Nanobody variants against a Methanofollis nucleotidyltransferase domain

The surface this nanobody covers on its target, a nucleotidyltransferase domain-containing protein from Methanofollis, is a stretch of strands bordered by helices and loops. Structures and outcomes here all come from computational prediction, and none has been measured.

Target sequence: METAAEAWPHVVGPLADHPAVLAIVLFGSTATGNRRPFSDIDLCIIASRPLQREEKEDLFSNSAPGFDLSLFQDLPLIIQYRVFRDGKVLFCRDEMQLQRLKGRTISRYLDFSHILRRCSERVLGECHARS

Starting nanobody sequence: QVKLEESGGGLVQAGGSLRLSCAASGRTDLLSRMGWFRQTPGKERELVAAINLQVGSTHYADSVKGRFTISRDNAKSTVYLQMNSLKPEDTAVYYCAARPYFEDYAYWGPGTQVTVSS

Backbone model:
């Protein structure tokens, strides 16, 4: 069994060298074991700080063939939650910082999921209009 | 949850061009990629081009590299396929498809016919 630190070192290594990268997480069908032939490998980059547009362009414009990159901070909350639930961490610069982010993400998701359930019920039937 | 509608297909002479459009509606914020597949009778559907909706990176089948260009307009939730230097071998039904995060392509349009005459 390949360890997470040894997966795709020629792709993960250069990404991990960027000082704003806190973690790199494998997600999508490859993380769940459902990868099909010819599917890109999905990697989520978790930054320790907000990235400037130029930094995003530099980091993501040189992605290797066969890999599809996303930035954690730009993902919808439900997807951020699933990154922590279902993803496999390939690189982590600061485990304590990552665990704090995970905790905040889960808390935000749980708060949001209560609101989402109420809105979904209203959209499917009668949303509590004008309230 | 997501509805896709293609447009822009038709009949064109070899060497000509077509521009396909695919409008997405519904929960488009949960999509990671959109793309175009094509299918000829008796053959399996093949990926033609795909675009990552977050960062804009693209992928093309070898048979269309240099001739086809996929692009997006996120404000309109629309992707486009500009098809240049068309060949009779490009004749197929073209399907727009969308891929949610953590899944394979799950949403498909009804398809649009592209016919390239020699």
């Amino acid at each position: 069994m390949e360890t997470a630190a040894e997966a795709w070192p020629h792709v993960v290594g250069p990404l991990a060298d960027h000082p704003a990268v806190l973690a790199i997480v494998l997600f999508g069908s490859t993380a769940t074991g459902n990868r099909r032939p010819f599917s890109d490998i999905d990697l989520c980059i978790i930054a320790s700080r907000p990235l400037q547009r130029e930094e995003k362009e530099d980091l993501f414009s040189n992605s290797a063939p066969g890999f599809d990159l996303s930035l954690f901070q730009d993902l919808p909350l439900i997807i951020q939650y699933r990154v922590f639930r279902d993803g496999k961490v390939l690189f982590c610069r600061d485990e304590m910082q990552l665990q704090r982010l995970k905790g905040r993400t889960i808390s935000r998701y749980l708060d949001f999921s209560h609101i989402l359930r109420r809105c979904s019920e209203r959209v499917l039937g009668e949303c509590h209009a004008r309230s | 949850q997501v509805k896709l509608e293609e447009s822009g297909g038709g009949l064109v002479q070899a060497g000509g061009s077509l521009r396909l459009s695919c409008a997405a509606s519904g929960r488009t914020d949960l999509l990671s990629r959109m793309g175009w597949f094509r299918q000829t009778p008796g053959k399996e559907r093949e990926l033609v081009a795909a675009i990552n909706l977050q960062v804009g990176s693209t992928h093309y089948a070898d048979s269309v590299k240099g001739r086809f260009t996929i692009s997006r307009d996120n404000a309109k939730s629309t992707v486009y396929l500009q098809m240049n230097s068309l060949k009779p071998e490009d004749t197929a039904v073209y399907y727009c498809a969308a891929r949610p995060y953590f899944e394979d392509y799950a949403y498909w349009g009804p398809g649009t016919q592209v016919t390239v005459s020699s």

Numbering runs sequentially along each chain, without an antibody scheme. Mutations are always in the binder, and each variant is compared with the parent sequence, the best design up to that point.

F102V changes a CDR3 phenylalanine that rests against the target's F27, G28, R82 and V83. Once it is made, the binder is predicted to grip the target more loosely than the parent sequence does. No reliable pose emerges, but valine is probably too small to fill this largely hydrophobic site.

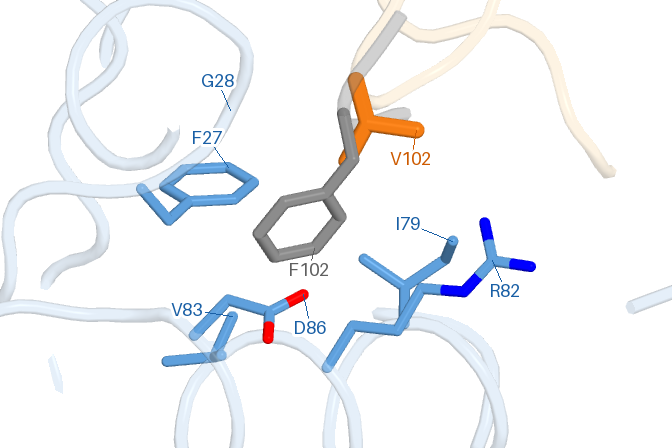
F102V beside target F27, G28, R82 and V83, with the old side chain gray, the new one orange and target residues blue. Here and below, any dashes link polar atoms that lie close in one sampled model; the text follows the consensus of the predictions, so the two can differ.

L30F+R33K alters CDR1, where L30 lies against target P76 and I79 and R33 forms salt bridges with target D40 and D68. This variant is predicted to engage the target about as strongly as the parent sequence, which stays. F30 finds no lasting contact, while K33 keeps the D40 bridge and still touches D68. Either both changes are tolerated or they offset each other.

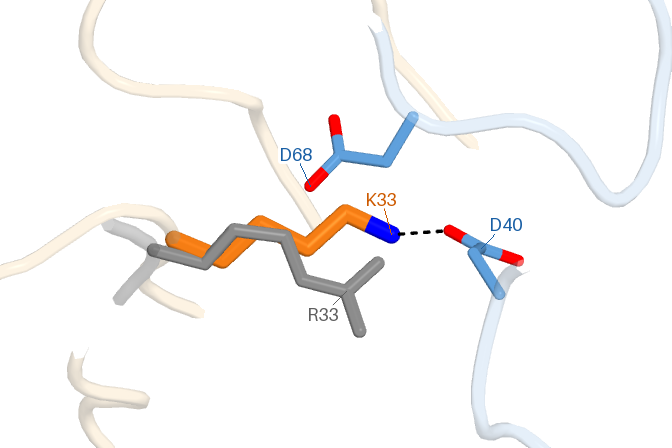
R33K with target D40 and D68.

Q54H+Y101N replaces a CDR2 glutamine that grazes target S70, D74 and L75, and a CDR3 tyrosine seated on target F27, L75 and I79. With both made, the binder is expected to bind worse. Its placement becomes uncertain. Losing the ring from a hydrophobic patch is a plausible cause, though Q54H may share the blame.

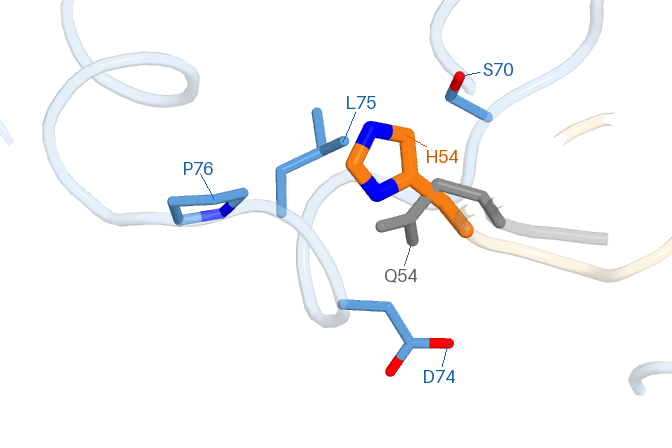
Q54H with target S70, D74, L75 and P76.

R33K+V55E changes the arginine bridging target D40 and D68, along with a CDR2 valine touching target F60. Predicted affinity improves, and this becomes the parent sequence. K33 bridges to D40 alone, E55 still lies against F60, and binder F102 gains contact with target D42. These contacts do not clearly explain the gain, and neither mutation is tested alone.

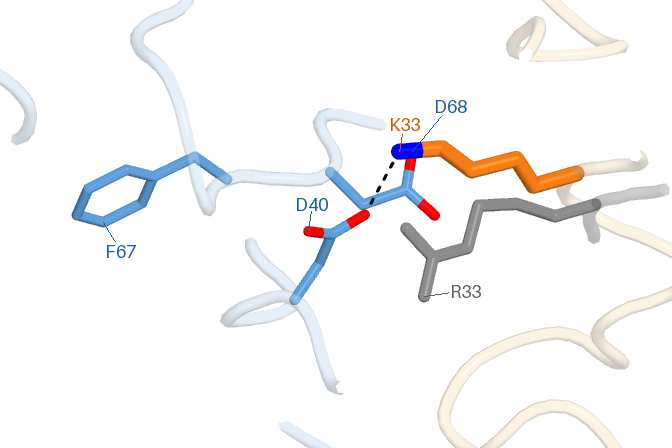
R33K with target D40, F67 and D68.

In N52V+D104G, the CDR2 asparagine being replaced hydrogen-bonds to target D68 and the L69 backbone, while the CDR3 aspartate touches target R36 and hydrogen-bonds to S39. Against the parent sequence, the variant loses on predicted affinity. V52 only brushes its former partners, G104 holds nothing, and binder E103 loses a salt bridge to target R82. Neither replacement has a side chain that can hydrogen-bond, which likely matters at these polar sites.

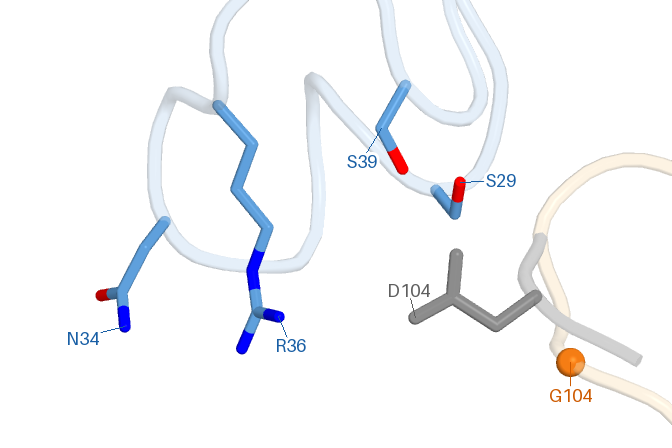
D104G with target S29, N34, R36 and S39.

N52H+Y101N changes that same hydrogen-bonding asparagine and the tyrosine, which now rests on target L75 and I79. The modelled grip becomes far looser than that of the parent sequence. The binder has no dependable pose. Histidine may not reproduce the asparagine's bonding geometry, and N101 offers little hydrophobic surface, but the two effects cannot be separated.

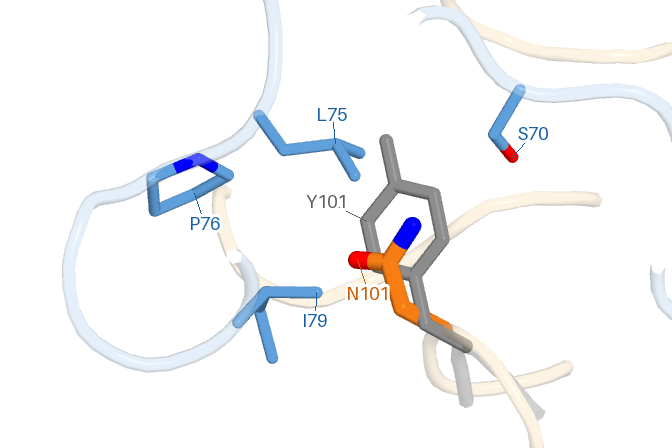
Y101N with target S70, L75, P76 and I79.

E55I+D104G replaces the glutamate on target F60 and the aspartate beside target R36 and S39. The variant is predicted to engage the target less strongly than the parent sequence. I55 keeps the F60 contact, but G104 again has no partner and binder E103 again loses target R82. The repeated pattern casts suspicion on D104G without clearing E55I.

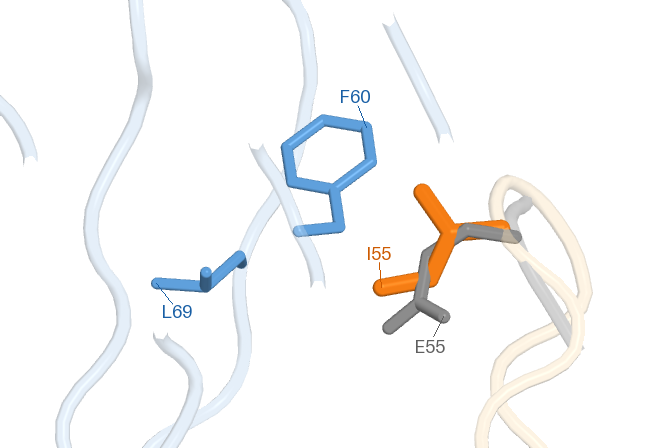
E55I with target F60 and L69.

S32H changes a CDR1 serine that hydrogen-bonds to target D68. With histidine here, the binder is expected to bind worse. H32 leans on target D42 instead, and binder F102 loses contact with target D42 and I79. The larger ring seems both to forfeit a hydrogen bond and to disturb CDR3 packing.

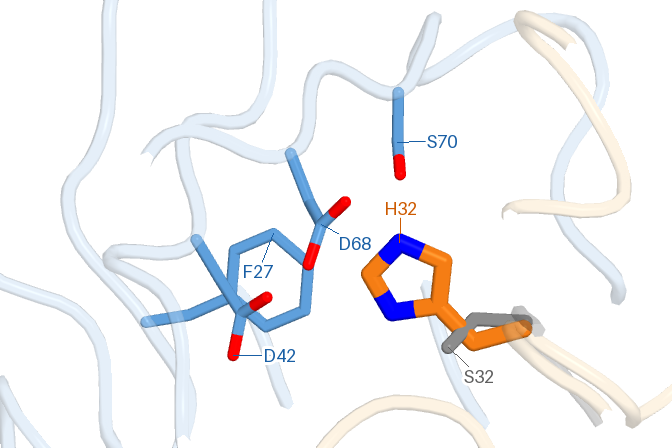
S32H with target F27, D42, D68 and S70.

K33I replaces the lysine that forms a salt bridge with target D40. Computed affinity is reduced. I33 touches target F38 and D68, and binder A97 and R99 also pick up F38. The extra packing apparently cannot replace a positive charge beside these aspartates.

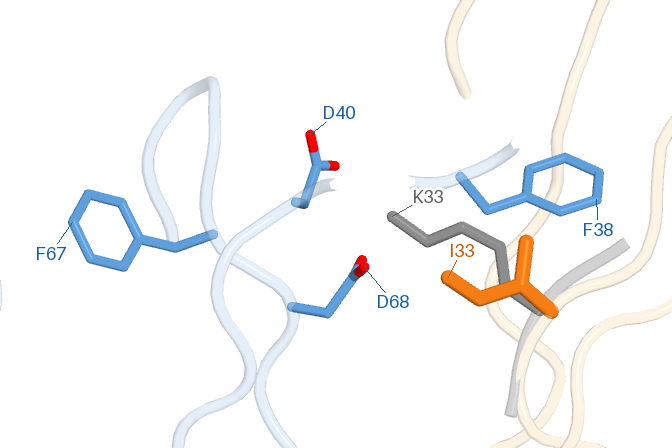
K33I with target F38, D40, F67 and D68.

D104K reverses the charge of the residue that meets target R36 and S39. The variant loses to the parent sequence on predicted affinity. K104 gives up both partners and lies against target T30, plausibly because lysine is a poor neighbour for an arginine.

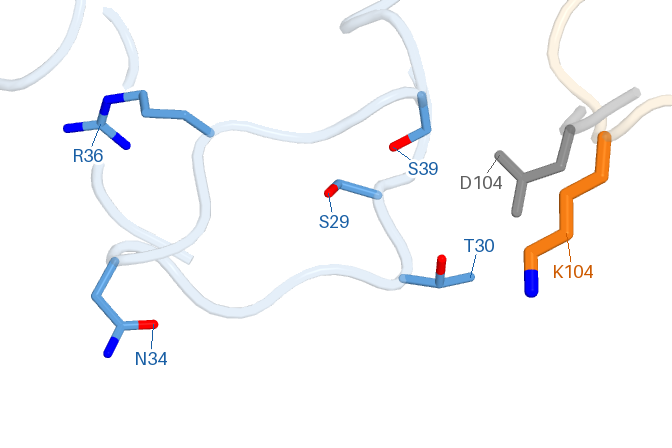
D104K with target S29, T30, N34, R36 and S39.

F102Y adds a hydroxyl to the ring that sits among target F27, D42, I79 and V83. Once it is made, the predicted grip is looser than the parent sequence's. Y102 keeps the hydrophobic partners but loses D42. The site may have too little room, or too little polarity, for the hydroxyl.

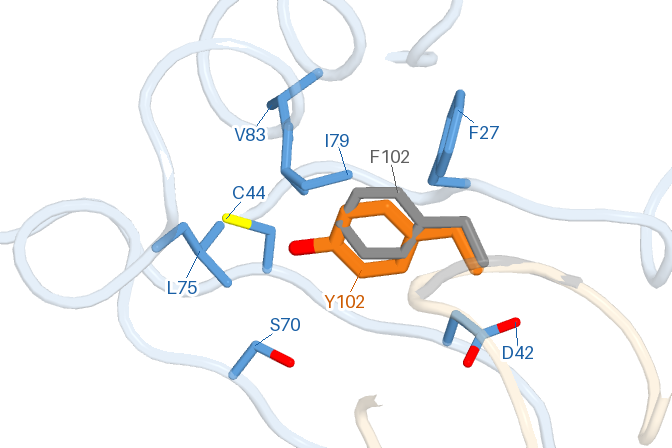
F102Y with target F27, D42, I79 and V83.

S57I changes a CDR2 serine that has no consistent contact with the target. The variant is predicted to engage the target more strongly, and it becomes the parent sequence. I57 reaches target F60, while binder H59 gains target P65 and binder R99 settles against target D40. Covering more of the F60 ring with a hydrophobic side chain is the likely benefit, even though binder E55 now sits near the like-charged target D74.

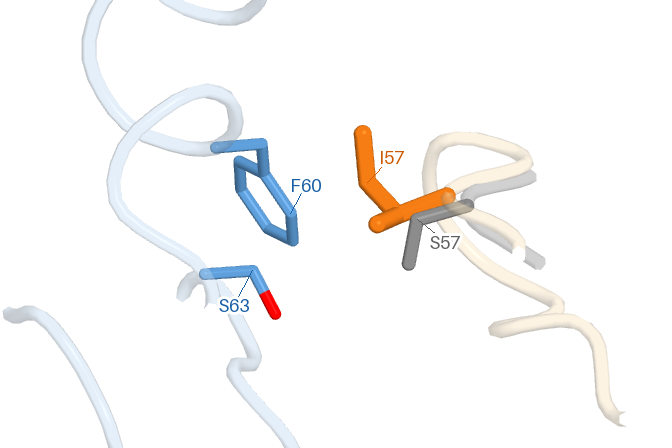
S57I with target F60 and S63.

E55R+H59V replaces the glutamate, which touches target K56 and F60 and lies near D74, and the CDR2 histidine on target P65. If both are made, the binder is expected to bind far worse. R55 keeps only F60 and V59 has no stable partner, while the hydrogen bonds from binder S32 to target D68 and from binder R99 to the target D40 backbone disappear. Arginine might seem a good match for D74, but it forms no bridge there and may be repelled by target K56.

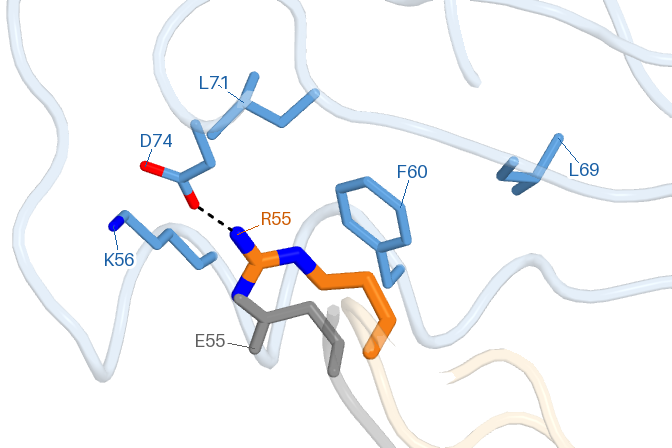
E55R with target K56, F60 and D74.

T58A+H59D changes a CDR2 threonine with no regular target contact and the histidine on target P65. Predicted affinity improves, making this the parent sequence. A58 stays off the target, and D59 only skims target A64, P65 and F67. The contacts do not explain the gain, though they suggest that close packing on P65 is dispensable.

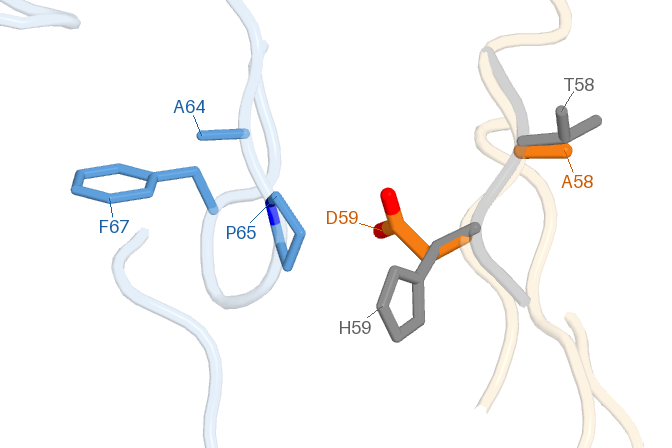
T58A+H59D with target A64, P65 and F67.

L30M+F102M replaces the leucine on target P76 and I79 and the phenylalanine among target F27, D42, C44, I79 and V83. Against the parent sequence, it loses on modelled affinity. M30 keeps its partners and adds target I78. M102 retains F27 and I79 but shifts toward target G28 and R82, and binder E103 loses its bridge to R82. A flexible chain may fill this site less well than a flat ring, although L30M could also contribute.

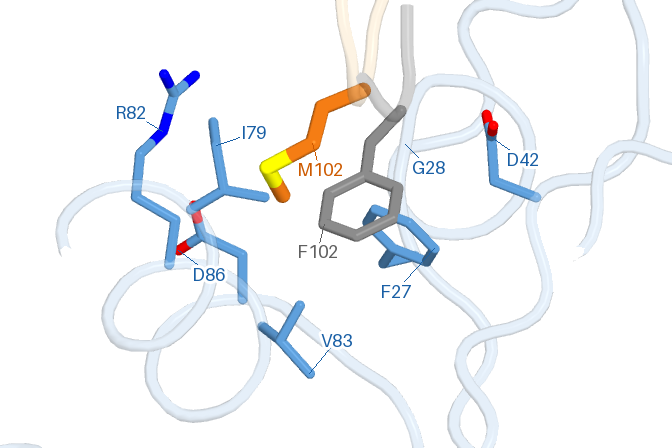
F102M with target F27, G28, D42, I79, R82 and V83.

L30V+D104T changes the same leucine and the aspartate, which now forms a salt bridge with target R36. The binder is then predicted to grip far more loosely than the parent sequence. V30 reaches only I79, T104 makes glancing contacts around target P37 to S39, and binder F102 loses target D42 and C44. The missing charge and shorter hydrophobic reach may compound each other.

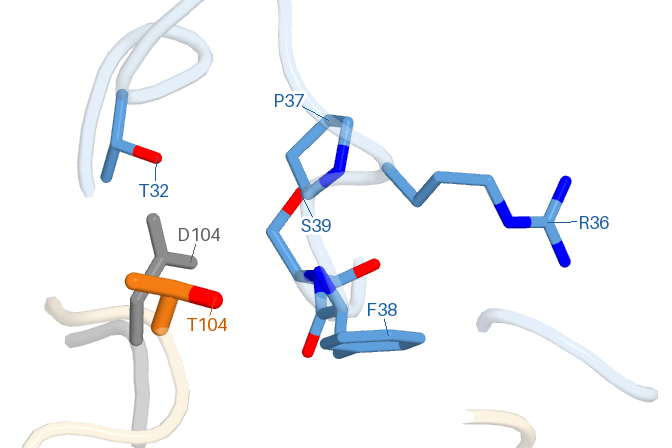
D104T with target R36, P37, F38 and S39.

L30I+I57S swaps the leucine on target P76 and I79 for its isomer and returns the isoleucine on target F60 to serine. This variant is predicted to engage the target far less strongly than the parent sequence. I30 scarcely reaches I79, S57 leaves F60, and binder R99 loosens its hold on target D40. The loss agrees with the earlier benefit of S57I, and its size hints that L30I costs something too.

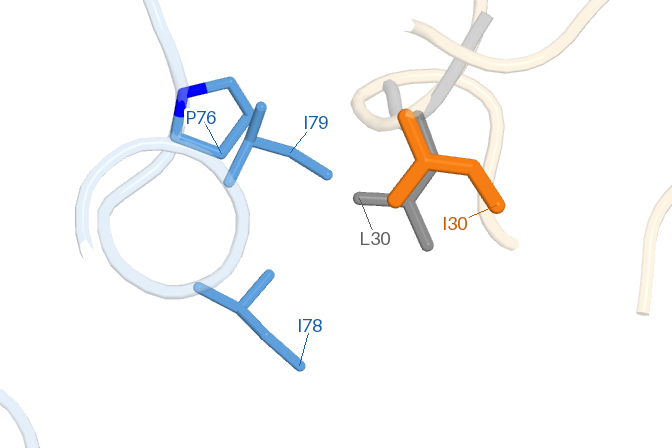
L30I with target P76, I78 and I79.

Y101R+F102T replaces both central CDR3 rings, the tyrosine on target S70, L75 and I79 and the phenylalanine among target F27, D42, C44, I79 and V83. With both made, the binder is expected to bind far worse. R101 still lies along L75 and I79, but T102 leaves the hydrophobic site and hydrogen-bonds to target R82, and binder D104 trades its salt bridge with target R36 for other contacts. The new polar bonds evidently do not make up for the aromatic packing.

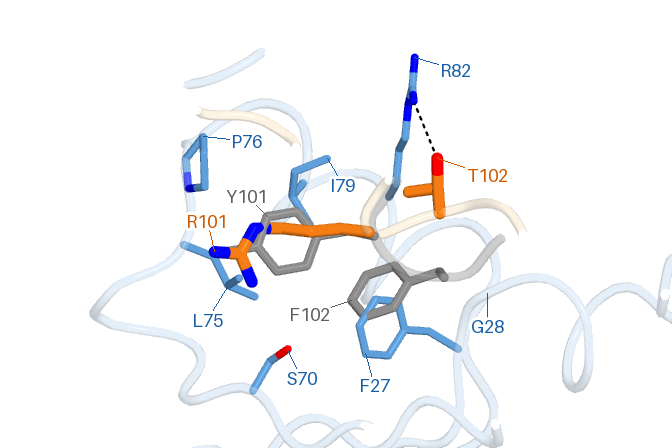
Y101R+F102T with target F27, S70, L75, I79 and R82.

The best design overall carries R33K+V55E+S57I+T58A+H59D. Its interface is predicted with confidence, and its computed binding is far better than that of the starting nanobody.

Final nanobody sequence: QVKLEESGGGLVQAGGSLRLSCAASGRTDLLSKMGWFRQTPGKERELVAAINLQEGIADYADSVKGRFTISRDNAKSTVYLQMNSLKPEDTAVYYCAARPYFEDYAYWGPGTQVTVSS

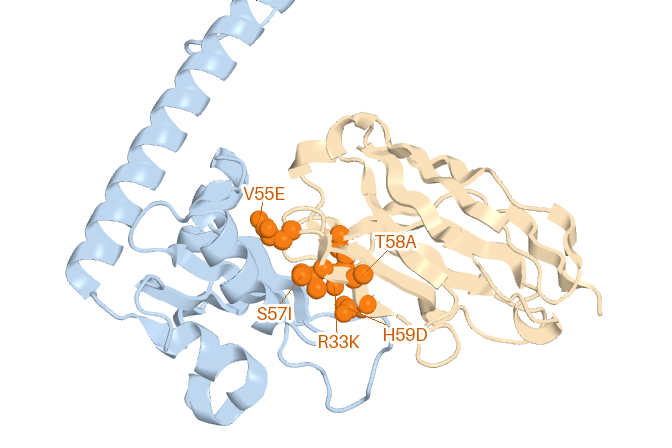
The final complex, with the target pale blue, the binder pale orange and side chains that differ from the start as orange spheres.

The predictions favor a binder that covers the target's hydrophobic patches and matches the charges around them. Binder position 102 does best as phenylalanine among target F27, C44, I79 and V83, where even tyrosine falls short. Y101 on target L75 and I79 is worth keeping, though it is only ever changed alongside another residue. Isoleucine at binder 57 is favored for covering target F60. Leucine suits binder 30, with phenylalanine apparently tolerated and valine and isoleucine suspect.

The target's acidic cluster of D40, D42 and D68 is met by binder K33 and R99, with small hydrogen-bonding side chains, S32 and N52, at D68. Binder E103 and D104 answer target R82 and R36. Binder E55, A58 and D59 belong to favored pairs, but their individual worth is unresolved. The predictions argue against histidine at 32, a hydrophobic replacement at 33, removing or reversing the charge at 104, and giving up the CDR3 rings. A positive charge at 55, near target K56, also calls for caution.